# Side-chain swaps in a minibinder against ribosome hibernation promoting factor

The target was bacterial ribosome hibernation promoting factor.

Target sequence: MQIEVSFKRMEQSDALRSYVDEKLSKVLRPLMDPVSAQVVLHVEKYRHIAKVTVAANGIIIKGKEETNDMYSSIDLVLDKLDRQVKKYREKIQSRGDRDAVRVFKASHKIIHDAAEPEKAHEIIQQKEIILKPITVDEAVMQMELMNKSFLLFNNANSSELNVIYVRDDGHYGLIEPRMQD

Starting binder sequence: SKKLLEELTLQNFNENGEEVVRATAFLYRENGKPTGKISGKAIDKKYQKYLDLLNEMSKIWLKKKKKEYQ

Modelled complex:
């Protein structure tokens, strides 16, 4: 869980940072890692504005509140976010397809020489994507634009996860799961 | 001797944010030659088709990497 607090047109405050960190962590606890949050605290005349953006598991939740007191604005925006997080959790836990695969994550490590063990590993890439339905043609386009050798995607025509990859001969291969009855 | 060179970890998560499939590909240098191994599991047999897909991705990645390290 990563929470970043920024101050705009106001002095930085360790008290406000600690207050946001403590309360927002509790609001975001029901969400599954990775969770990131951006908090912007902004003063404009007598307006104390608290704006929060949360990114977790392929969703974005936003809130903005303003009052004449920054602690009040933070409390209001966190109450709003708490309700949104609870509503999101209830939809996931309802009779919908909670077992459906929604997110794909890839992590790639290169192991450098072992002369200094604390620096033996470098993570080159970590990606997390929501598997929104796309066509094979769209998947090919994404591969070419991003210069990828393979891609896992949700095939819009079959509603199944597929893998597309570049063959040794330069053509594309498609791997589809078999349905068994 | 066997030395780990590169590692690829592929994961699927369900709507509850639970990890339901994990596949890891390991690239080693073993006795001067590049070798690879894959390891994968699914938390339930209903996810086996997704584990099969991630294992195929791992095999494709390893084939490319072995050529790079020849």
């Amino acid at each position: 869980m990563q929470i970043e607090v920024s101050f705009k047109r106001m002095e930085q405050s360790d008290a406000l940072r600690s207050y946001v960190d403590e309360k927002l962590s509790k609001v975001l606890r029901p969400l599954m890692d990775p969770v990131s949050a951006q908090v912007v605290l902004h003063v404009e005349k007598y307006r104390h504005i608290a704006k929060v953006t949360v990114a977790a598991n392929g969703i974005i939740i936003k809130g903005k509140e303003e009052t004449n007191d920054m602690y009040s604005s933070i409390d209001l925006v966190l109450d709003k976010l708490d309700r949104q997080v609870k509503k999101y959790r209830e939809k996931i836990q309802s009779r919908g397809d909670r077992d459906a695969v929604r997110v794909f994550k890839a992590s790639h490590k290169i192991i450098h020489d072992a002369a200094e063990p604390e620096k033996a590993h470098e993570i080159i890439q970590q990606k997390e994507i929501i598997l929104k339905p796309i066509t094979v043609d769209e998947a090919v386009m994404q591969m070419e634009l991003m210069n990828k050798s393979f891609l896992l995607f949700n095939n819009a025509n079959s509603s199944e996860l597929n893998v597309i990859y570049v063959r040794d001969d330069g053509h594309y291969g498609l791997i589809e799961p078999r349905m068994q009855d | 001797s066997k030395k780990l060179l590169e590692e690829l970890t592929l994961q699927n998560f369900n709507e509850n944010g639970e990890e339901v499939v994990r596949a890891t590909a390991f690239l080693y240098r073993e006795n001067g030659k590049p070798t690879g191994k894959i390891s994968g599991k699914a938390i339930d047999k209903k996810y086996q088709k997704y584990l099969d897909l991630l294992n195929e991705m791992s095999k494709i990645w390893l084939k490319k990497k072995k050529k790079e390290y020849q």

All structures and binding effects described here were predicted from computer models, not measured.

## 1. Asn16Ile/Ile60Met

The first variant, Asn16Ile/Ile60Met, was predicted to impair binding severely. In the starting binder, loop residue Asn16 lay against the target's Arg98, and Ile60, on the helix, against its Tyr165. The swaps removed a polar amide and replaced a branched side chain with a flexible one. No reliable pose emerged, and neither swap could be singled out. The starting sequence remained the working design.

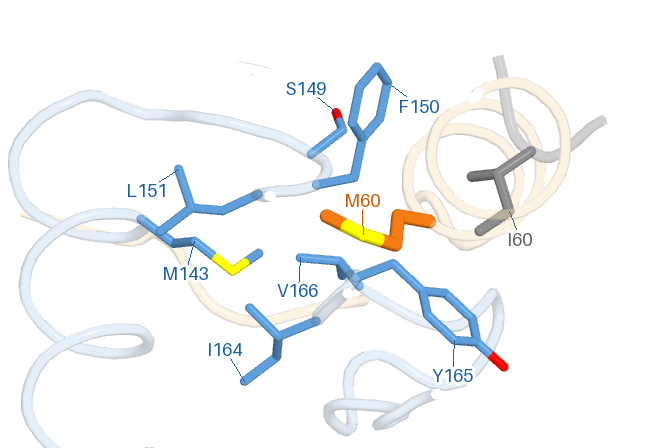
Ile60Met overlaid on the earlier pose near target Phe150 and Tyr165, with the old side chain gray, the new one orange and target residues blue. Only one of the repeated predictions is pictured each time, with dashes for its possible hydrogen bonds; some don't hold up in repeat predictions, and the text doesn't count them.

## 2. Glu7Gln

Glu7Gln weakened the modelled interaction and was dropped. On the binder's strand, Glu7 had formed both a backbone hydrogen bond and a salt bridge with the target's Lys109. Glutamine is similar in size but neutral, so the missing charge was a likely cause, although the variant's pose was too uncertain to confirm it.

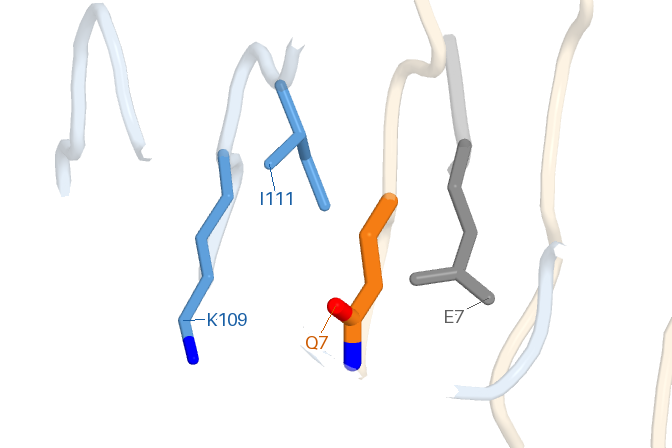
Glu7Gln beside target Lys109 and Ile111.

## 3. Phe13Leu/Lys65Asn

The Phe13Leu/Lys65Asn variant scored below the working design and was set aside. Binder Phe13 had made backbone hydrogen bonds to target Arg102 and Val103 and rested against Val103 and Lys105, while Lys65, on the helix, only grazed target His108. Neither replacement kept a stable contact.

Elsewhere, binder Glu15 lost target Arg102 and Leu4 lost Ile111, while Lys2, Lys3 and Leu10 found new contacts. The strand seemed to have resettled, though either swap could have been responsible.

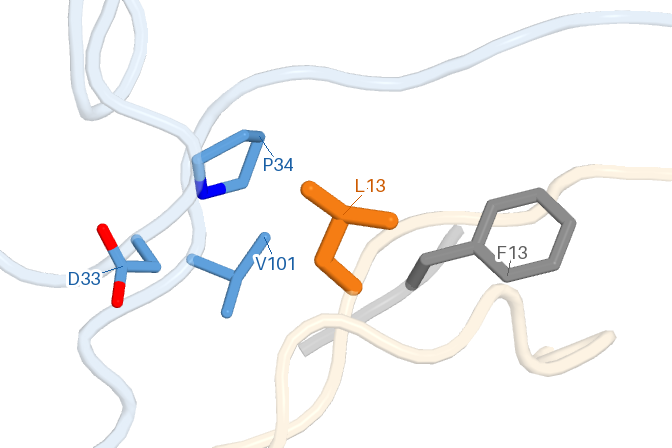
Phe13Leu, with the old binder overlaid on the new pose, near target Asp33, Pro34 and Val101.

## 4. Leu8Gln/Ile60Leu

Leu8Gln/Ile60Leu was predicted to be highly damaging and was not kept. Binder Leu8 had leaned on the target's His108, and Ile60 on its Tyr165. The first swap made a hydrophobic strand contact polar, whereas the second only moved a branch in the side chain. Lost packing at position 8 was plausible, but the pairing and the lack of a dependable pose left the cause open.

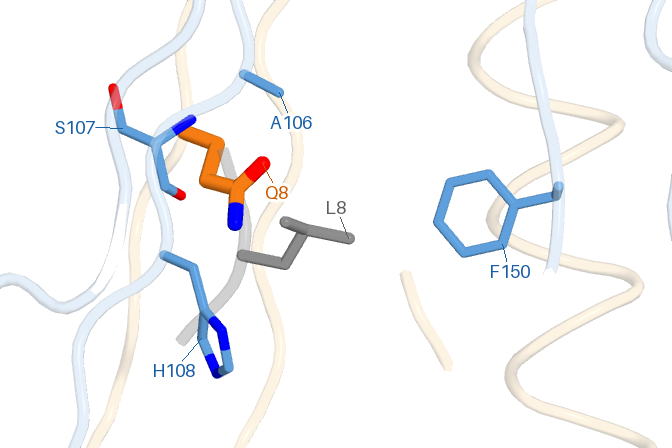
Leu8Gln overlaid on the earlier pose, near target His108 and Phe150.

## 5. Tyr50Phe

With Tyr50Phe, the modelled interaction became much weaker, and tyrosine was retained. This helix residue had nestled against the target's Val101 and Leu161. Phenylalanine keeps the ring and lacks only the hydroxyl, yet the variant had no trustworthy pose. That suggested a role for the hydroxyl, although the starting contacts showed no hydrogen bond from it to the target.

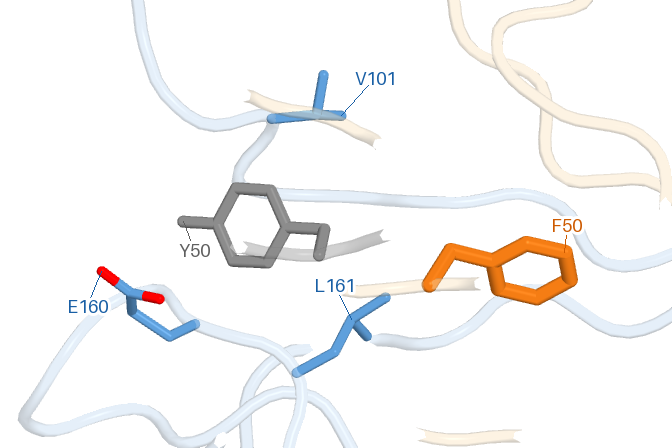
Tyr50Phe among target Val101, Glu160 and Leu161.

## 6. Thr9Asp/Leu53Phe

Thr9Asp/Leu53Phe scored far below the working design and was discarded. Binder Thr9 had paired through its backbone with target Ser107, and Leu53 sat among the target's Leu161, Val163, Ile175 and Pro177. Aspartate favors strands less than threonine does, and a phenyl ring may have crowded the leucine's niche. With no credible pose, these explanations could not be separated.

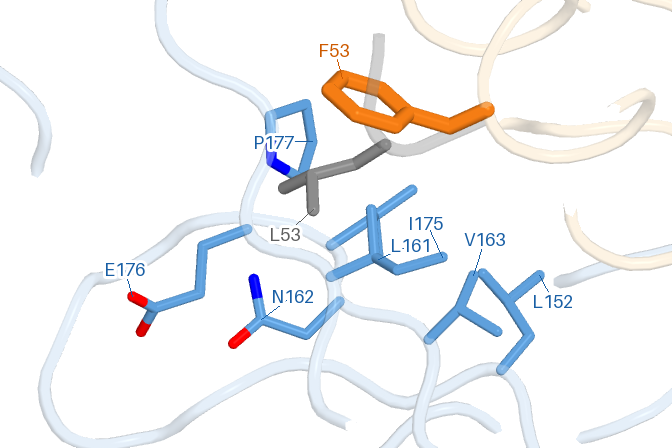
Leu53Phe surrounded by target Leu161, Val163, Ile175 and Pro177.

## 7. Glu15Gln

Glu15Gln was predicted to be tolerated, with essentially no change, so glutamate stayed. Glutamine preserved this binder loop's backbone hydrogen bonds to target Arg98 and Ala100, along with its packing against Arg98 and Arg102. Only the salt bridge to Arg102 disappeared. That charge pair apparently contributed little, as is common where water competes for the charged groups.

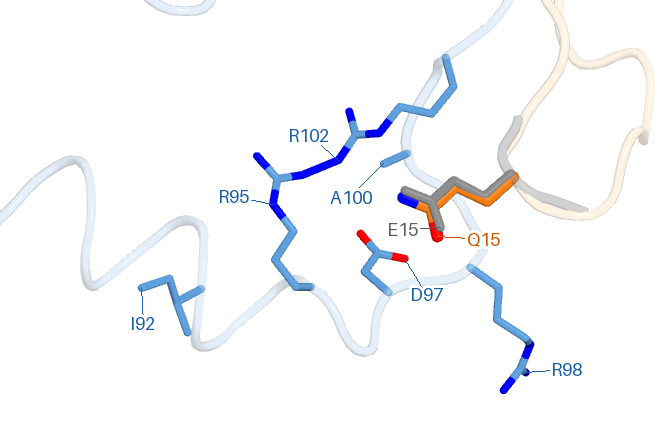
Glu15Gln near target Arg98, Ala100 and Arg102.

## 8. Tyr50Met

Tyr50Met was expected to hurt binding badly and was rejected. Methionine offered the target's Val101 and Leu161 a flexible hydrophobic chain in place of a rigid ring and hydroxyl, and the complex could no longer be modelled with confidence. Together with the phenylalanine variant, this implied that hydrophobicity alone was insufficient here.

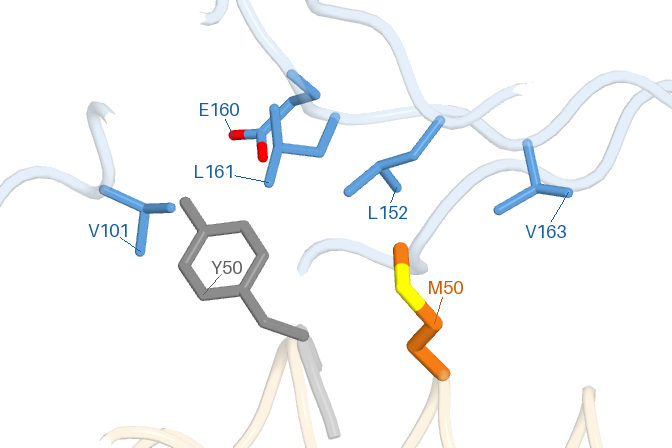
Tyr50Met overlaid on the earlier pose, near target Val101, Glu160 and Leu161.

## 9. Glu7Arg/Thr9Ser

Combining Glu7Arg and Thr9Ser was predicted to impair binding, leaving the working design unchanged. Arginine put a positive charge where the binder's glutamate had paired with target Lys109, and serine removed a strand-favoring branch opposite target Ser107. The pose was uncertain. The result agreed with a preference for an acid at position 7, though the serine may have contributed.

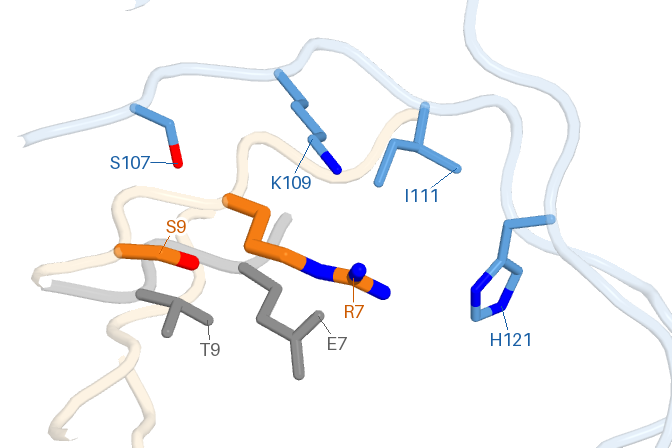
Glu7Arg/Thr9Ser opposite target Ser107, Lys109 and Ile111.

## 10. Tyr47Met

Tyr47Met was predicted to improve binding and became the working design. On the binder's helix, Tyr47 had hydrogen-bonded to the backbone of target Asp99 and pressed against Asp99 and Val101. Methionine merely brushed Val101.

Meanwhile, binder Asn12 gained a hydrogen bond to the backbone of target Val103 and a contact with Phe104, and Leu53 reached target Asn162. Binder Leu10 lost its contact with Phe104, and Phe13 its backbone bonds to Arg102 and Val103. Removing the ring may have let neighbors settle better, but these mixed changes did not clearly explain the gain.

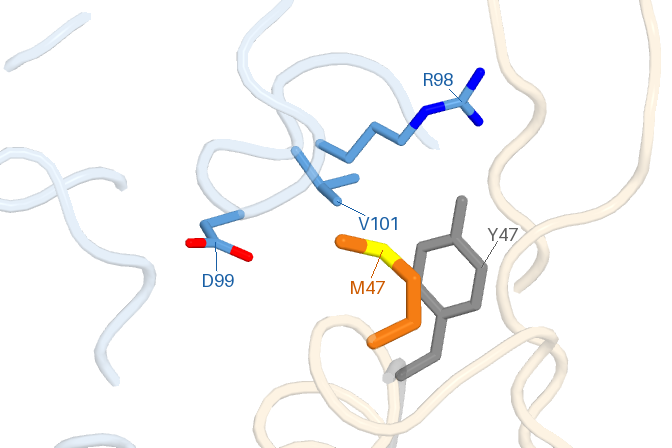
Tyr47Met beside target Arg98, Asp99 and Val101.

## 11. Gln11Glu/Tyr50Leu

The modelled interaction weakened sharply with Gln11Glu/Tyr50Leu, which was not adopted. Binder Gln11 had paired through its backbone with target Lys105. In the working design, Tyr50 now hydrogen-bonded to target Glu160 as well as touching Val101 and Leu161. Leucine cannot supply that bond, which fitted the earlier losses at this position. However, no reliable pose was obtained, and the added charge at position 11 could not be cleared.

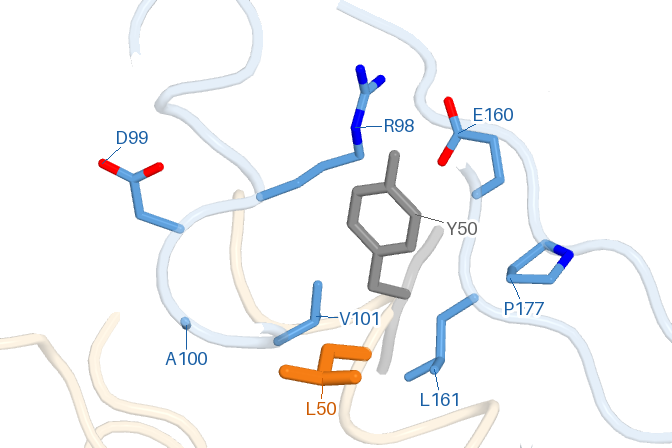
Tyr50Leu near target Val101, Glu160, Leu161 and Pro177.

## 12. Phe13Val

On its own, Phe13Val scored far below the working design and was not taken forward. Binder Phe13, by now without its backbone bonds to the target, still lay against target Lys105. Valine suits strands but covers less surface, and perhaps this loosely attached stretch could not spare the ring. The variant's placement was too doubtful to tell.

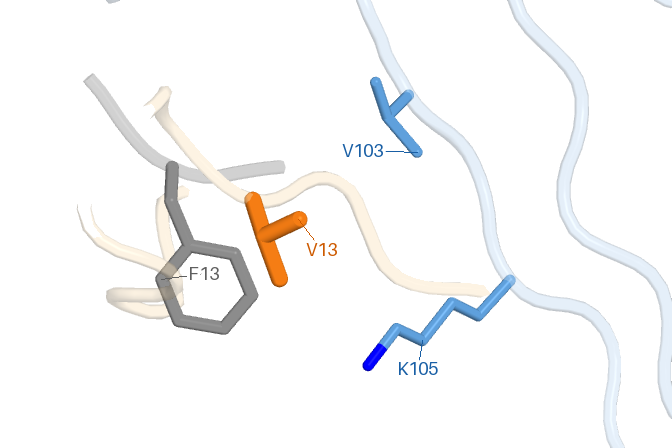
Phe13Val next to target Val103 and Lys105.

## 13. Asn12Leu/Phe13Val

Asn12Leu/Phe13Val was predicted to be advantageous, and both swaps entered the working design. Binder Leu12 gave up asparagine's hydrogen bond to the target's Val103 backbone, kept the contacts with Val101 and Phe104, and reached Leu161. Val13 still touched target Lys105 and restored the backbone pairing with Arg102 and Val103. Binder Leu10 regained target Phe104, and Glu15 and Tyr50 bonded to the backbones of target Ala100 and Leu161, respectively, while Leu53 lost Glu176.

This variant differed from the previous one only by Asn12Leu, so the leucine accounted for the reversal. It probably anchored the strand in a hydrophobic patch, making the neighboring ring dispensable. Whether valine then outperformed phenylalanine was not tested.

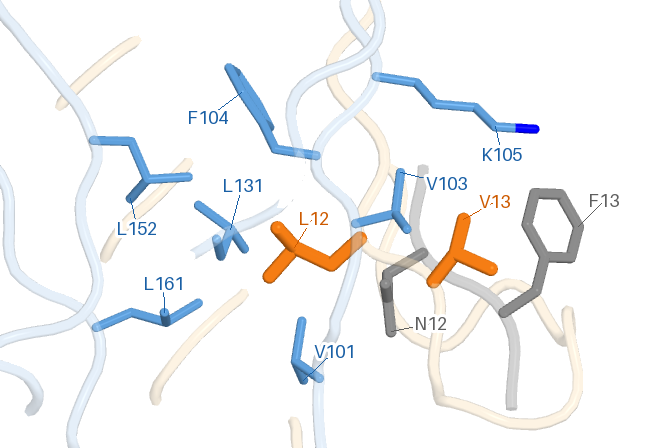
Asn12Leu/Phe13Val against target Val101, Val103, Phe104, Lys105 and Leu161.

## 14. Asp52Glu/Ile60Leu

The modelled interaction grew stronger with Asp52Glu/Ile60Leu, and both helix swaps were carried forward. Binder Asp52 had made no lasting contact, but the longer glutamate formed a salt bridge with target Arg178. Leu60 lay against target Phe150 and Tyr165, as isoleucine had in the working design.

Either the new charge pair or leucine's greater preference for helices could have helped. Leucine's acceptability here also pointed toward Leu8Gln as the liability in variant 4, although the surrounding sequence had since changed.

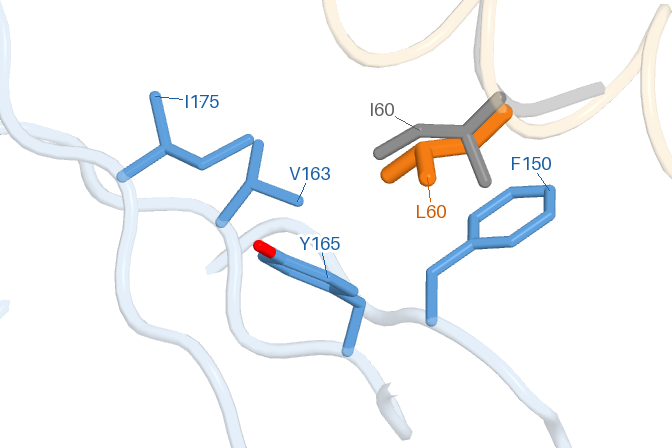
Ile60Leu near target Phe150, Val163, Tyr165 and Ile175.

## 15. Thr9Glu/Tyr50Leu

Thr9Glu/Tyr50Leu was expected to hurt binding and was left out. Binder Glu9 maintained the backbone bond with target Ser107. Leu50 touched only target Leu161, giving up tyrosine's packing on Val101 and Pro177 and its hydrogen bonds to Glu160 and the Leu161 backbone. Binder Glu52 also lost its salt bridge with target Arg178. These losses suggested position 50 as the main cause, without excluding an effect of Glu9.

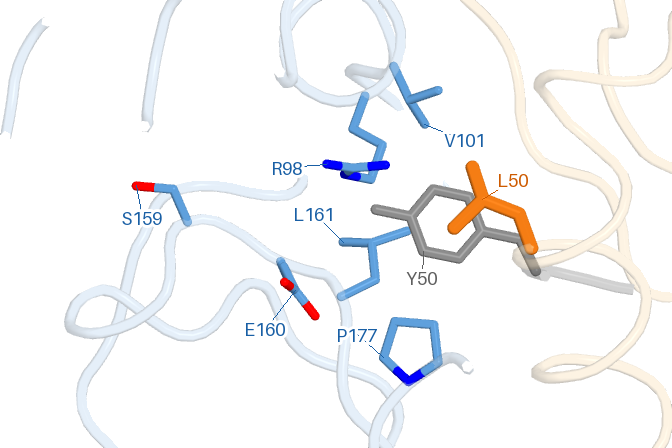
Tyr50Leu among target Val101, Glu160, Leu161 and Pro177.

## What the target wanted from a binder

The best design came from variant 14 and carried Asn12Leu/Phe13Val/Tyr47Met/Asp52Glu/Ile60Leu. It was predicted to bind far better than the starting binder, with a confidently modelled interface.

Final binder sequence: SKKLLEELTLQLVNENGEEVVRATAFLYRENGKPTGKISGKAIDKKMQKYLELLNEMSKLWLKKKKKEYQ

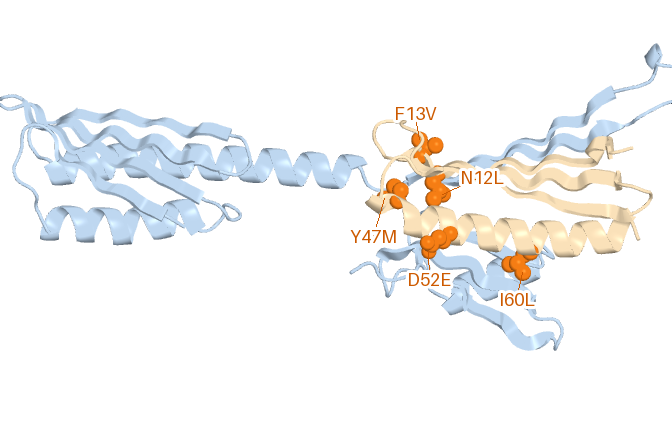
The final complex, with the target pale blue, the binder pale orange and side chains that differ from the start shown as orange spheres.

The predictions favored a binder strand paired, backbone to backbone, along the target's Arg102 to Ile111. They supported an acid at binder position 7 facing target Lys109, and leucine at 12 against target Val101, Phe104 and Leu161. Valine served at 13 only alongside that leucine, while the charge at 15 was dispensable.

On the binder's helix, the clearest preference was for tyrosine at 50, combining hydrophobic packing with hydrogen bonding near target Glu160 and Leu161. Binder Leu53, Met57, Leu60 and Trp61 covered the target's nonpolar surface around Phe150, Leu152, Val163, Tyr165 and Ile175, though positions 57 and 61 were never varied. Methionine was preferred to tyrosine at 47, and Glu52, reaching target Arg178, was favored in combination with Leu60.

The predictions argued against replacing binder Tyr50, removing the negative charge at 7, or shrinking position 13 without the anchor at 12. More tentatively, since these appeared only in double swaps, they disfavored a polar residue at 8, a bulky ring at 53 and a hydrophobic residue at 16.